# Fitting a minibinder to an ASCH domain

How can a small helical protein grip a surface that mixes exposed tyrosine rings, polar loops and positively charged side chains? The rings offer packing surfaces, but each polar group that is covered gives up water and needs a new partner. This is the problem posed by our target, an ASCH domain-containing protein from the Terrabacteria group.

Target sequence: MKEKIIVISILSYYAKQIFAGTKHFEFRKSPIKNEDLNKPVYVYSAKEDKKIIGKFEVSKVHKGNLDEILKITGYDKRQDKGEIENYFKNSETCFALELSCVNKFTCPLSLSEMRKIQSNITMPQYYTYIYSNNPLFDKIKKLK

Starting minibinder: VAITEAQARAIAESALRNDREVWGGTLTREQLVDNAFQTYEVEYGGDDEATDRRTMRRIAEILDELIAA

Structure prediction before any mutation:
Amino acid sequence: MKEKIIVISILSYYAKQIFAGTKHFEFRKSPIKNEDLNKPVYVYSAKEDKKIIGKFEVSKVHKGNLDEILKITGYDKRQDKGEIENYFKNSETCFALELSCVNKFTCPLSLSEMRKIQSNITMPQYYTYIYSNNPLFDKIKKLK
Amino acid sequence: VAITEAQARAIAESALRNDREVWGGTLTREQLVDNAFQTYEVEYGGDDEATDRRTMRRIAEILDELIAA
Repeated sequence: MKEKIIVISILSYYAKQIFAGTKHFEFRKSPIKNEDLNKPVYVYSAKEDKKIIGKFEVSKVHKGNLDEILKITGYDKRQDKGEIENYFKNSETCFALELSCVNKFTCPLSLSEMRKIQSNITMPQYYTYIYSNNPLFDKIKKLK
Repeated sequence: VAITEAQARAIAESALRNDREVWGGTLTREQLVDNAFQTYEVEYGGDDEATDRRTMRRIAEILDELIAA
């Protein structure tokens, strides 16, 4: 069975909050697999940043409607609650990934560096795997 | 923000590749569309709701074409 690493794309605004320790949940419109819980997830900080900047683990996946998710996460009491409400405005089912083992890298890996290795790479839409036969596997796994 | 037809196609193609590679091809059309929209929102989503809705509709159309092929 091929070894894999897990990669998730997060908007740089929210990725910065995660690695600063002020955001403890990642909100998604789809879950992650149970088998991927408590395994390293590498974070591609998207848009303005375009770098793999760190990793975390997902300890639990919360599923519910918007009000349930806001209450479970404590976001019903936060000033930035409206951002989450807007994200889910057309969604009946909402997911919140509870984050643990948050580790920011001192030497991030840029999209431009990755494209020198695999020129056609499109950074993952949300949640994807990179397998050990991919030339980027070792490069990403070595990030500290 | 407005994206090109090529960018919209890349998003749709990535959704199908990701379904195959992560989910074993088991995602429903609705789940595929939602995942593609999530990618658009993360990389390109902007202030103009009408532009975002039009772009998402186009991504869903391309996704349907790719599924049918």

Every structure and every verdict on binding here is computed, not measured. The binder meets the target mainly through its first two helices. Each round mutates the parent sequence, meaning the best design so far, and is judged against it.

## Round 1: p.Asn35Arg

Does p.Asn35Arg damage binding to the target?

Prediction: It doesn't; modelled binding improves greatly, and the mutation is carried forward.

On helix 2, Asn35 hydrogen-bonds to target Ser30 and Tyr126, whereas arginine only brushes target Ser30 and Gln125. Elsewhere, binder Ser14 gains packing and a hydrogen bond with target Thr122, and binder Val42 meets target Leu11. Arginine's own contacts do not explain the gain, which may reflect a shift in how the binder sits.

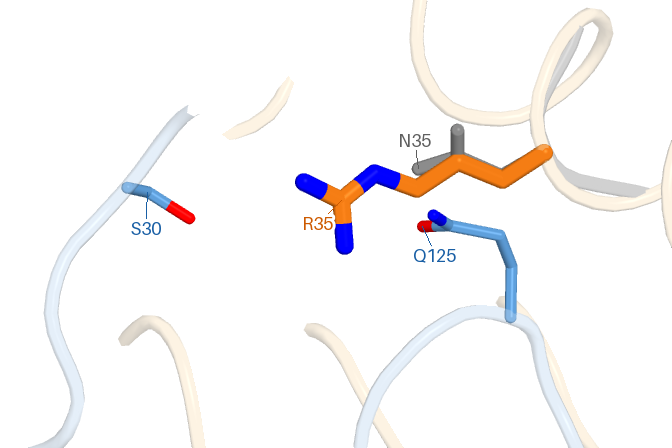
p.Asn35Arg with the old binder laid onto the new pose: old side chain gray, new one orange, and target Ser30 and Gln125 blue. Here and below, any dashes link polar atoms that lie close in one sampled model; only those that persist from model to model count as bonds in the text.

## Round 2: p.Asn18Ser

Does the p.Asn18Ser variant bind more tightly than the parent sequence?

Prediction: No; computed binding is far weaker, so Asn18 stays.

From helix 1, Asn18 rests against target Pro124 and Thr128 and hydrogen-bonds to the backbone of target Tyr127. Serine may be too short to do the same, although the variant cannot be placed reliably enough to tell.

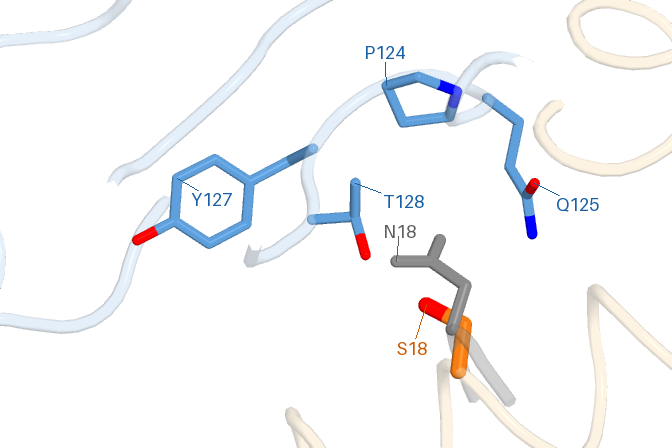
p.Asn18Ser beside target Pro124, Gln125, Tyr127 and Thr128.

## Round 3: p.Asp47His

How does p.Asp47His alter recognition of the target?

Prediction: Recognition is essentially unchanged, and the parent sequence stands.

Neither residue makes a lasting target contact from this binder loop, which probably explains the indifference.

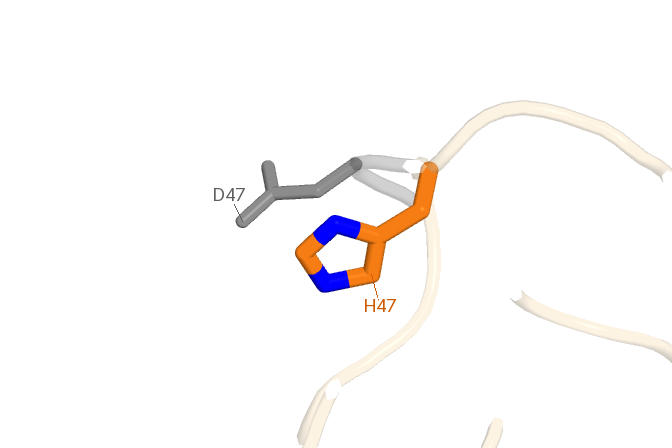
p.Asp47His, with no target residue close enough to draw.

## Round 4: p.Glu43Gln

Is p.Glu43Gln harmful to binding?

Prediction: It is; modelled binding suffers greatly, and Glu43 is retained.

On helix 2, Glu43 hydrogen-bonds to target Tyr44 and, through its own backbone, to target Lys50. With glutamine, the binding arrangement is uncertain. The two side chains are similar in size, suggesting that negative charge matters near target Lys50 and Arg115.

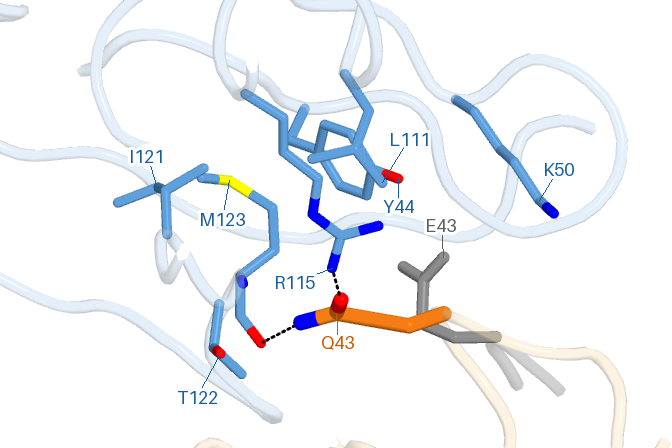
p.Glu43Gln among target residues including Tyr44, Lys50 and Arg115.

## Round 5: p.Arg35Met

Does p.Arg35Met give tighter binding than the parent sequence?

Prediction: No; binding is expected to be far weaker, and Arg35 stays.

Arginine's light contacts with target Ser30 and Gln125 give way to an unreliable complex. Methionine is also long and flexible, so length alone seems insufficient here.

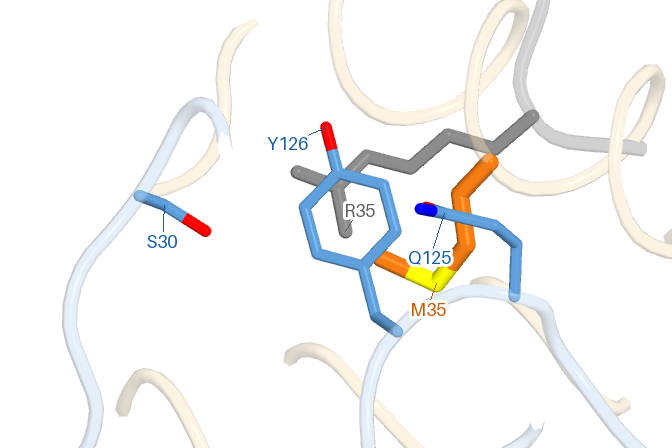
p.Arg35Met near target Ser30, Gln125 and Tyr126.

## Round 6: p.Ala6Thr/p.Ile11Arg

What does p.Ala6Thr/p.Ile11Arg do to recognition?

Prediction: Recognition worsens, and neither mutation is kept.

On helix 1, Thr6 loses alanine's faint contact with target Asn120. Arg11 lies more firmly against target Thr122 than isoleucine does, but brings positive charge close to target Arg115. Binder Ser14 and Thr39 also lose hydrogen bonds to the target backbone. Repulsion is plausible, though the two mutations cannot be separated.

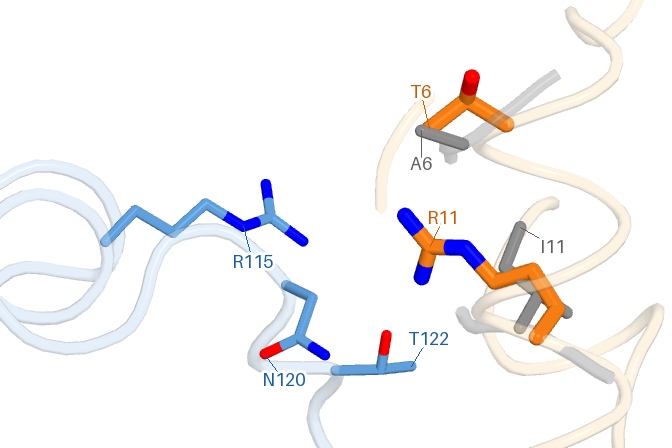
p.Ala6Thr/p.Ile11Arg with target Arg115, Asn120 and Thr122.

## Round 7: p.Glu21Arg/p.Arg35Gln

Does p.Glu21Arg/p.Arg35Gln impair binding?

Prediction: It does; computed binding falls sharply, and both are discarded.

In the parent sequence, the backbone of Glu21, on helix 1, hydrogen-bonds to target Lys33, while Arg35 grazes target Ser30 and Gln125. The variant has no dependable placement. Reversing a charge near a lysine, removing Arg35, or both could be responsible.

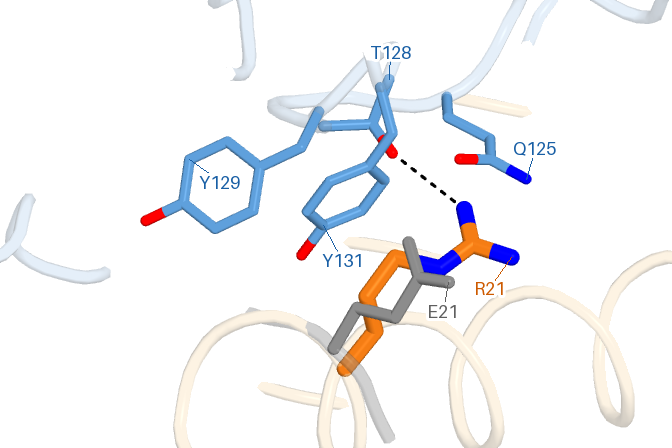
p.Glu21Arg with target Gln125, Thr128, Tyr129 and Tyr131.

## Round 8: p.Asn18Tyr

Does the p.Asn18Tyr variant hold the target more tightly?

Prediction: No; modelled binding is far weaker, and Asn18 remains.

A bulky ring probably cannot reproduce the small amide's fit against target Pro124 and Thr128 or its bond to the target's Tyr127 backbone. The resulting complex is too uncertain to show new contacts.

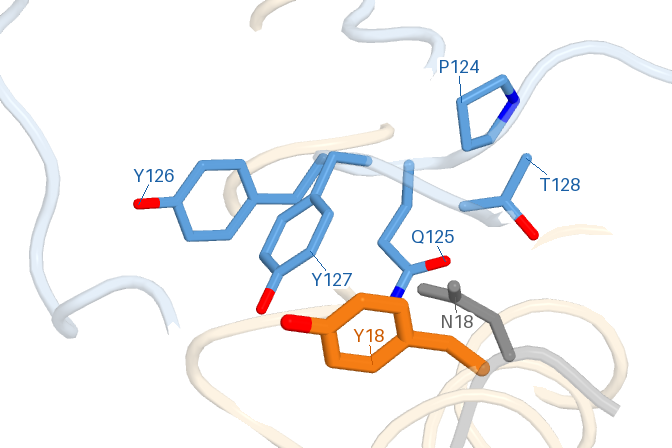
p.Asn18Tyr alongside target residues Pro124 through Thr128.

## Round 9: p.Val22Ile/p.Val42Ser

How does p.Val22Ile/p.Val42Ser change recognition?

Prediction: Recognition improves, and both mutations join the parent sequence.

On helix 1, Ile22 keeps valine's packing against target Tyr127 and Tyr129, though its backbone bond to target Lys33 disappears. On helix 2, Ser42 trades packing against target Leu11 and Lys47 for a hydrogen bond to that lysine's backbone. Binder Thr39 switches its hydrogen bond from the target backbone at Gln125 to Met123. More hydrocarbon against the rings or the new hydroxyl could help, but neither is tested alone.

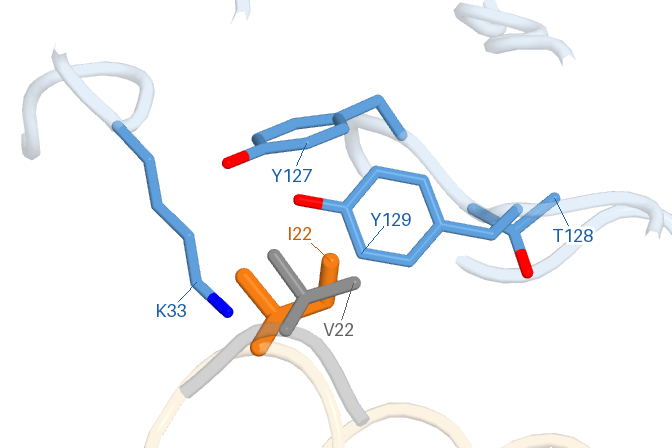
p.Val22Ile with target Lys33, Tyr127, Thr128 and Tyr129.

## Round 10: p.Ile11Asn/p.Trp23Asn

Does p.Ile11Asn/p.Trp23Asn damage binding?

Prediction: It does; computed binding suffers, and the pair is dropped.

Binder position 11 only skims target Thr122 with either residue. Further along helix 1, Trp23 lies against target Ser30 and Tyr126, while Asn23 finds no steady partner. Losing this aromatic cover is a likely contributor, although both mutations may matter.

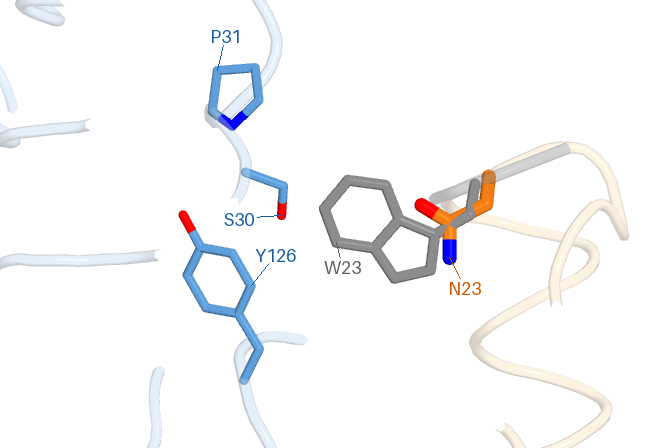
p.Trp23Asn near target Ser30, Pro31 and Tyr126.

## Round 11: p.Gln38Arg

Is binding tighter with p.Gln38Arg than with the parent sequence?

Prediction: No; it is expected to be far weaker, so Gln38 stays.

On helix 2, Gln38 hydrogen-bonds to target Gln125. Arginine merely leans on that residue and approaches target Lys29, so repulsion between positive charges may drive the loss.

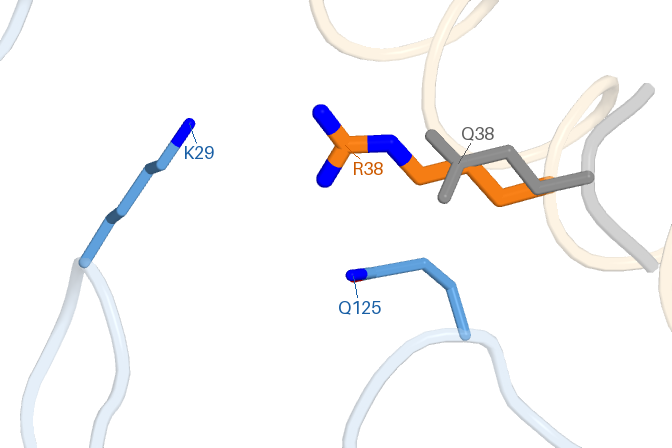
p.Gln38Arg with target Lys29 and Gln125.

## Round 12: p.Ser14Met/p.Gln38His

How does p.Ser14Met/p.Gln38His affect recognition?

Prediction: Recognition is about the same, and neither mutation is adopted.

On helix 1, Met14 replaces a hydrogen bond to target Thr122 with packing against target Thr122 and Pro124. Binder His38 likewise exchanges a hydrogen bond for packing at target Gln125. These bonds appear replaceable, unless opposing effects cancel.

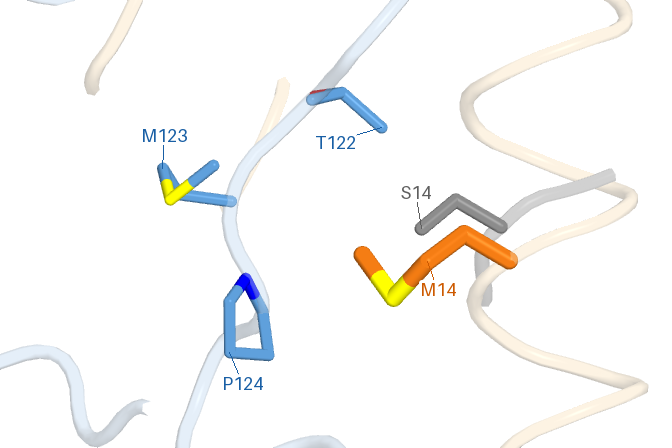
p.Ser14Met beside target Thr122, Met123 and Pro124.

## Round 13: p.Asn18His/p.Ser42Thr

Does p.Asn18His/p.Ser42Thr weaken binding?

Prediction: It does; modelled binding suffers greatly, and the parent sequence stands.

Binder Asn18 now bonds to target Thr128 as well as the Tyr127 backbone, and binder Ser42 to the target's Lys47 backbone. Both replacements can form hydrogen bonds, yet no trustworthy complex emerges. The earlier Asn18 mutations cast suspicion on histidine, without clearing threonine.

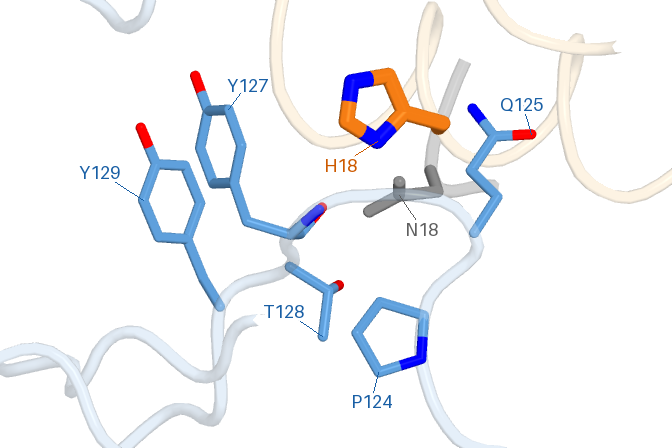
p.Asn18His among target residues including Pro124, Tyr127 and Thr128.

## Round 14: p.Trp23Phe

Does the p.Trp23Phe variant bind more tightly than the parent sequence?

Prediction: Yes, computed binding is tighter, and Phe23 is carried forward.

Phenylalanine keeps the contact with target Tyr126 and gives up target Ser30. On helix 2, Arg35 gains a hydrogen bond to the backbone of target Gln125, Thr39 to its side chain, and Glu43 to target Thr122, while binder Ser14 and Asn18 each lose one. The smaller ring may let helix 2 settle more favorably.

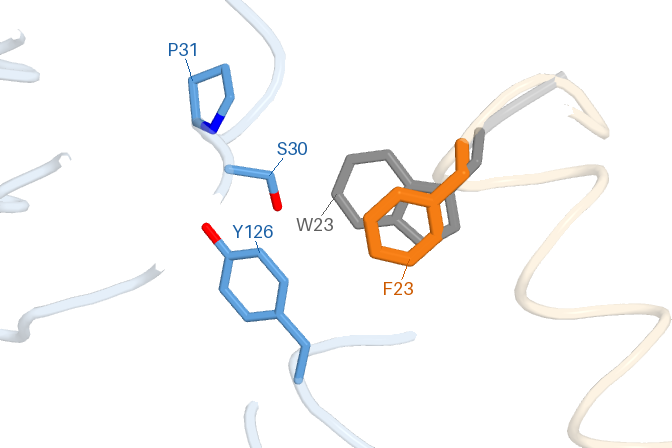
p.Trp23Phe near target Ser30, Pro31 and Tyr126.

## Round 15: p.Ile11His/p.Phe23Tyr

What happens to recognition with p.Ile11His/p.Phe23Tyr?

Prediction: Recognition worsens, and both mutations are set aside.

Binder His11 contacts target Thr122 as isoleucine does. Binder Tyr23, however, exchanges packing against target Tyr126 for glancing contacts with target Ser30, Tyr126 and Tyr127, and binder Arg35 loses its hydrogen bond. The added hydroxyl may unsettle the ring, though histidine could contribute.

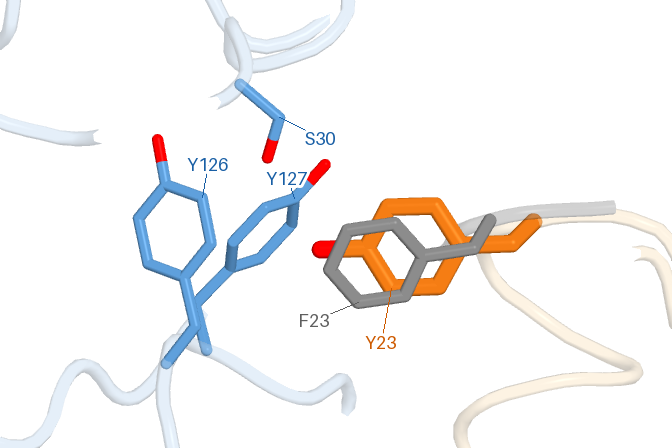
p.Phe23Tyr with target Ser30, Tyr126 and Tyr127.

## Round 16: p.Arg35Leu

Is binding damaged by p.Arg35Leu?

Prediction: It is; modelled binding drops steeply, and Arg35 is kept.

Arginine lies against target Gln125 and bonds to its backbone. Leucine's side chain cannot make that bond, which may be part of why the variant finds no convincing position.

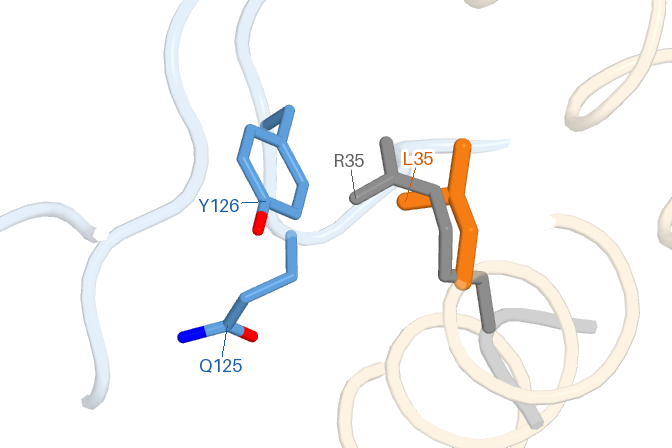
p.Arg35Leu beside target Gln125 and Tyr126.

## Round 17: p.Glu43Met

Does p.Glu43Met tighten binding relative to the parent sequence?

Prediction: No; computed binding is weaker, and Glu43 stays.

Methionine preserves the backbone bond to target Lys50 and packing against target Leu111 and Thr122. It loses glutamate's salt bridge to target Arg115 and hydrogen bonds to target Thr122 and the Met123 backbone. New packing against target Met123 apparently cannot compensate; as with glutamine, the missing carboxylate is the likely cost.

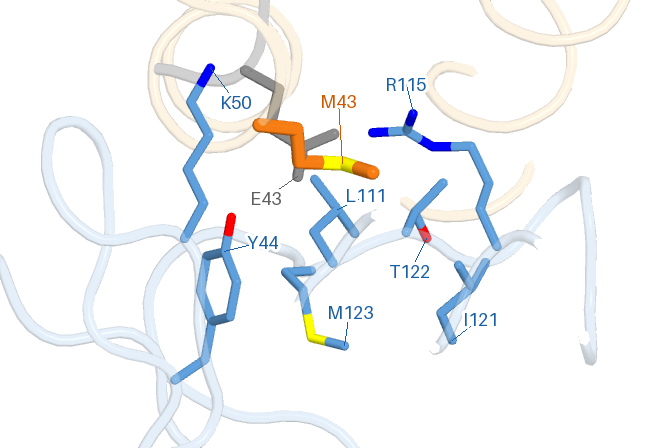
p.Glu43Met among target residues including Leu111, Arg115, Thr122 and Met123.

## Round 18: p.Arg35Ala

How does p.Arg35Ala alter recognition?

Prediction: Recognition worsens greatly, and the mutation is rejected.

Alanine only grazes target Gln125 and Tyr126, losing arginine's bond to the target backbone. Binder Thr39 and Glu43 also lose hydrogen bonds, although Ser14 and Gln38 gain others. Arginine may therefore help position the rest of helix 2.

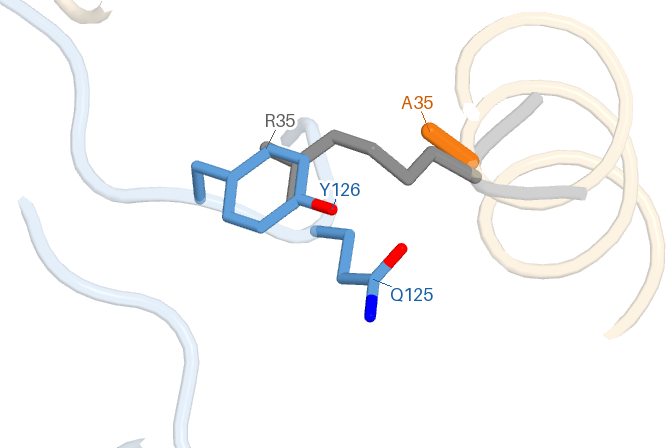
p.Arg35Ala beside target Gln125 and Tyr126.

## The resulting design: p.Val22Ile/p.Trp23Phe/p.Asn35Arg/p.Val42Ser

The best design comes from round 14. It has a confidently modelled interface and is predicted to bind far better than the starting minibinder.

Final sequence: VAITEAQARAIAESALRNDREIFGGTLTREQLVDRAFQTYESEYGGDDEATDRRTMRRIAEILDELIAA

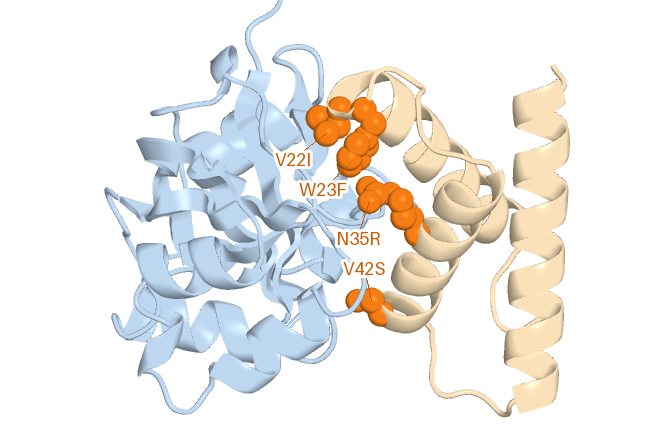
The whole final complex, with the target pale blue, the binder pale orange and side chains that differ from the start as orange spheres.

## What this target wants from a binder

On binder helix 1, the predictions favor asparagine at 18, whose compact amide reaches the backbone of target Tyr127, and nonpolar cover for the target's tyrosines. Phenylalanine at 23 suits target Tyr126, while isoleucine at 22 lies against target Tyr127 and Tyr129.

On helix 2, they favor arginine at 35 beside target Gln125 and glutamate at 43 paired with target Arg115. The small hydroxyl side chains of binder Thr39 and Ser42 bond to the target backbone, although Ser42 and Ile22 are supported only as a pair.

The predictions disfavor replacing Asn18 or Arg35, removing the charge at 43, and placing arginine at 38 near target Lys29. Paired mutations also caution against arginine at 11 and asparagine or tyrosine at 23. Charge is best judged position by position: arginine is strongly favored at 35 and strongly disfavored just one helical turn away.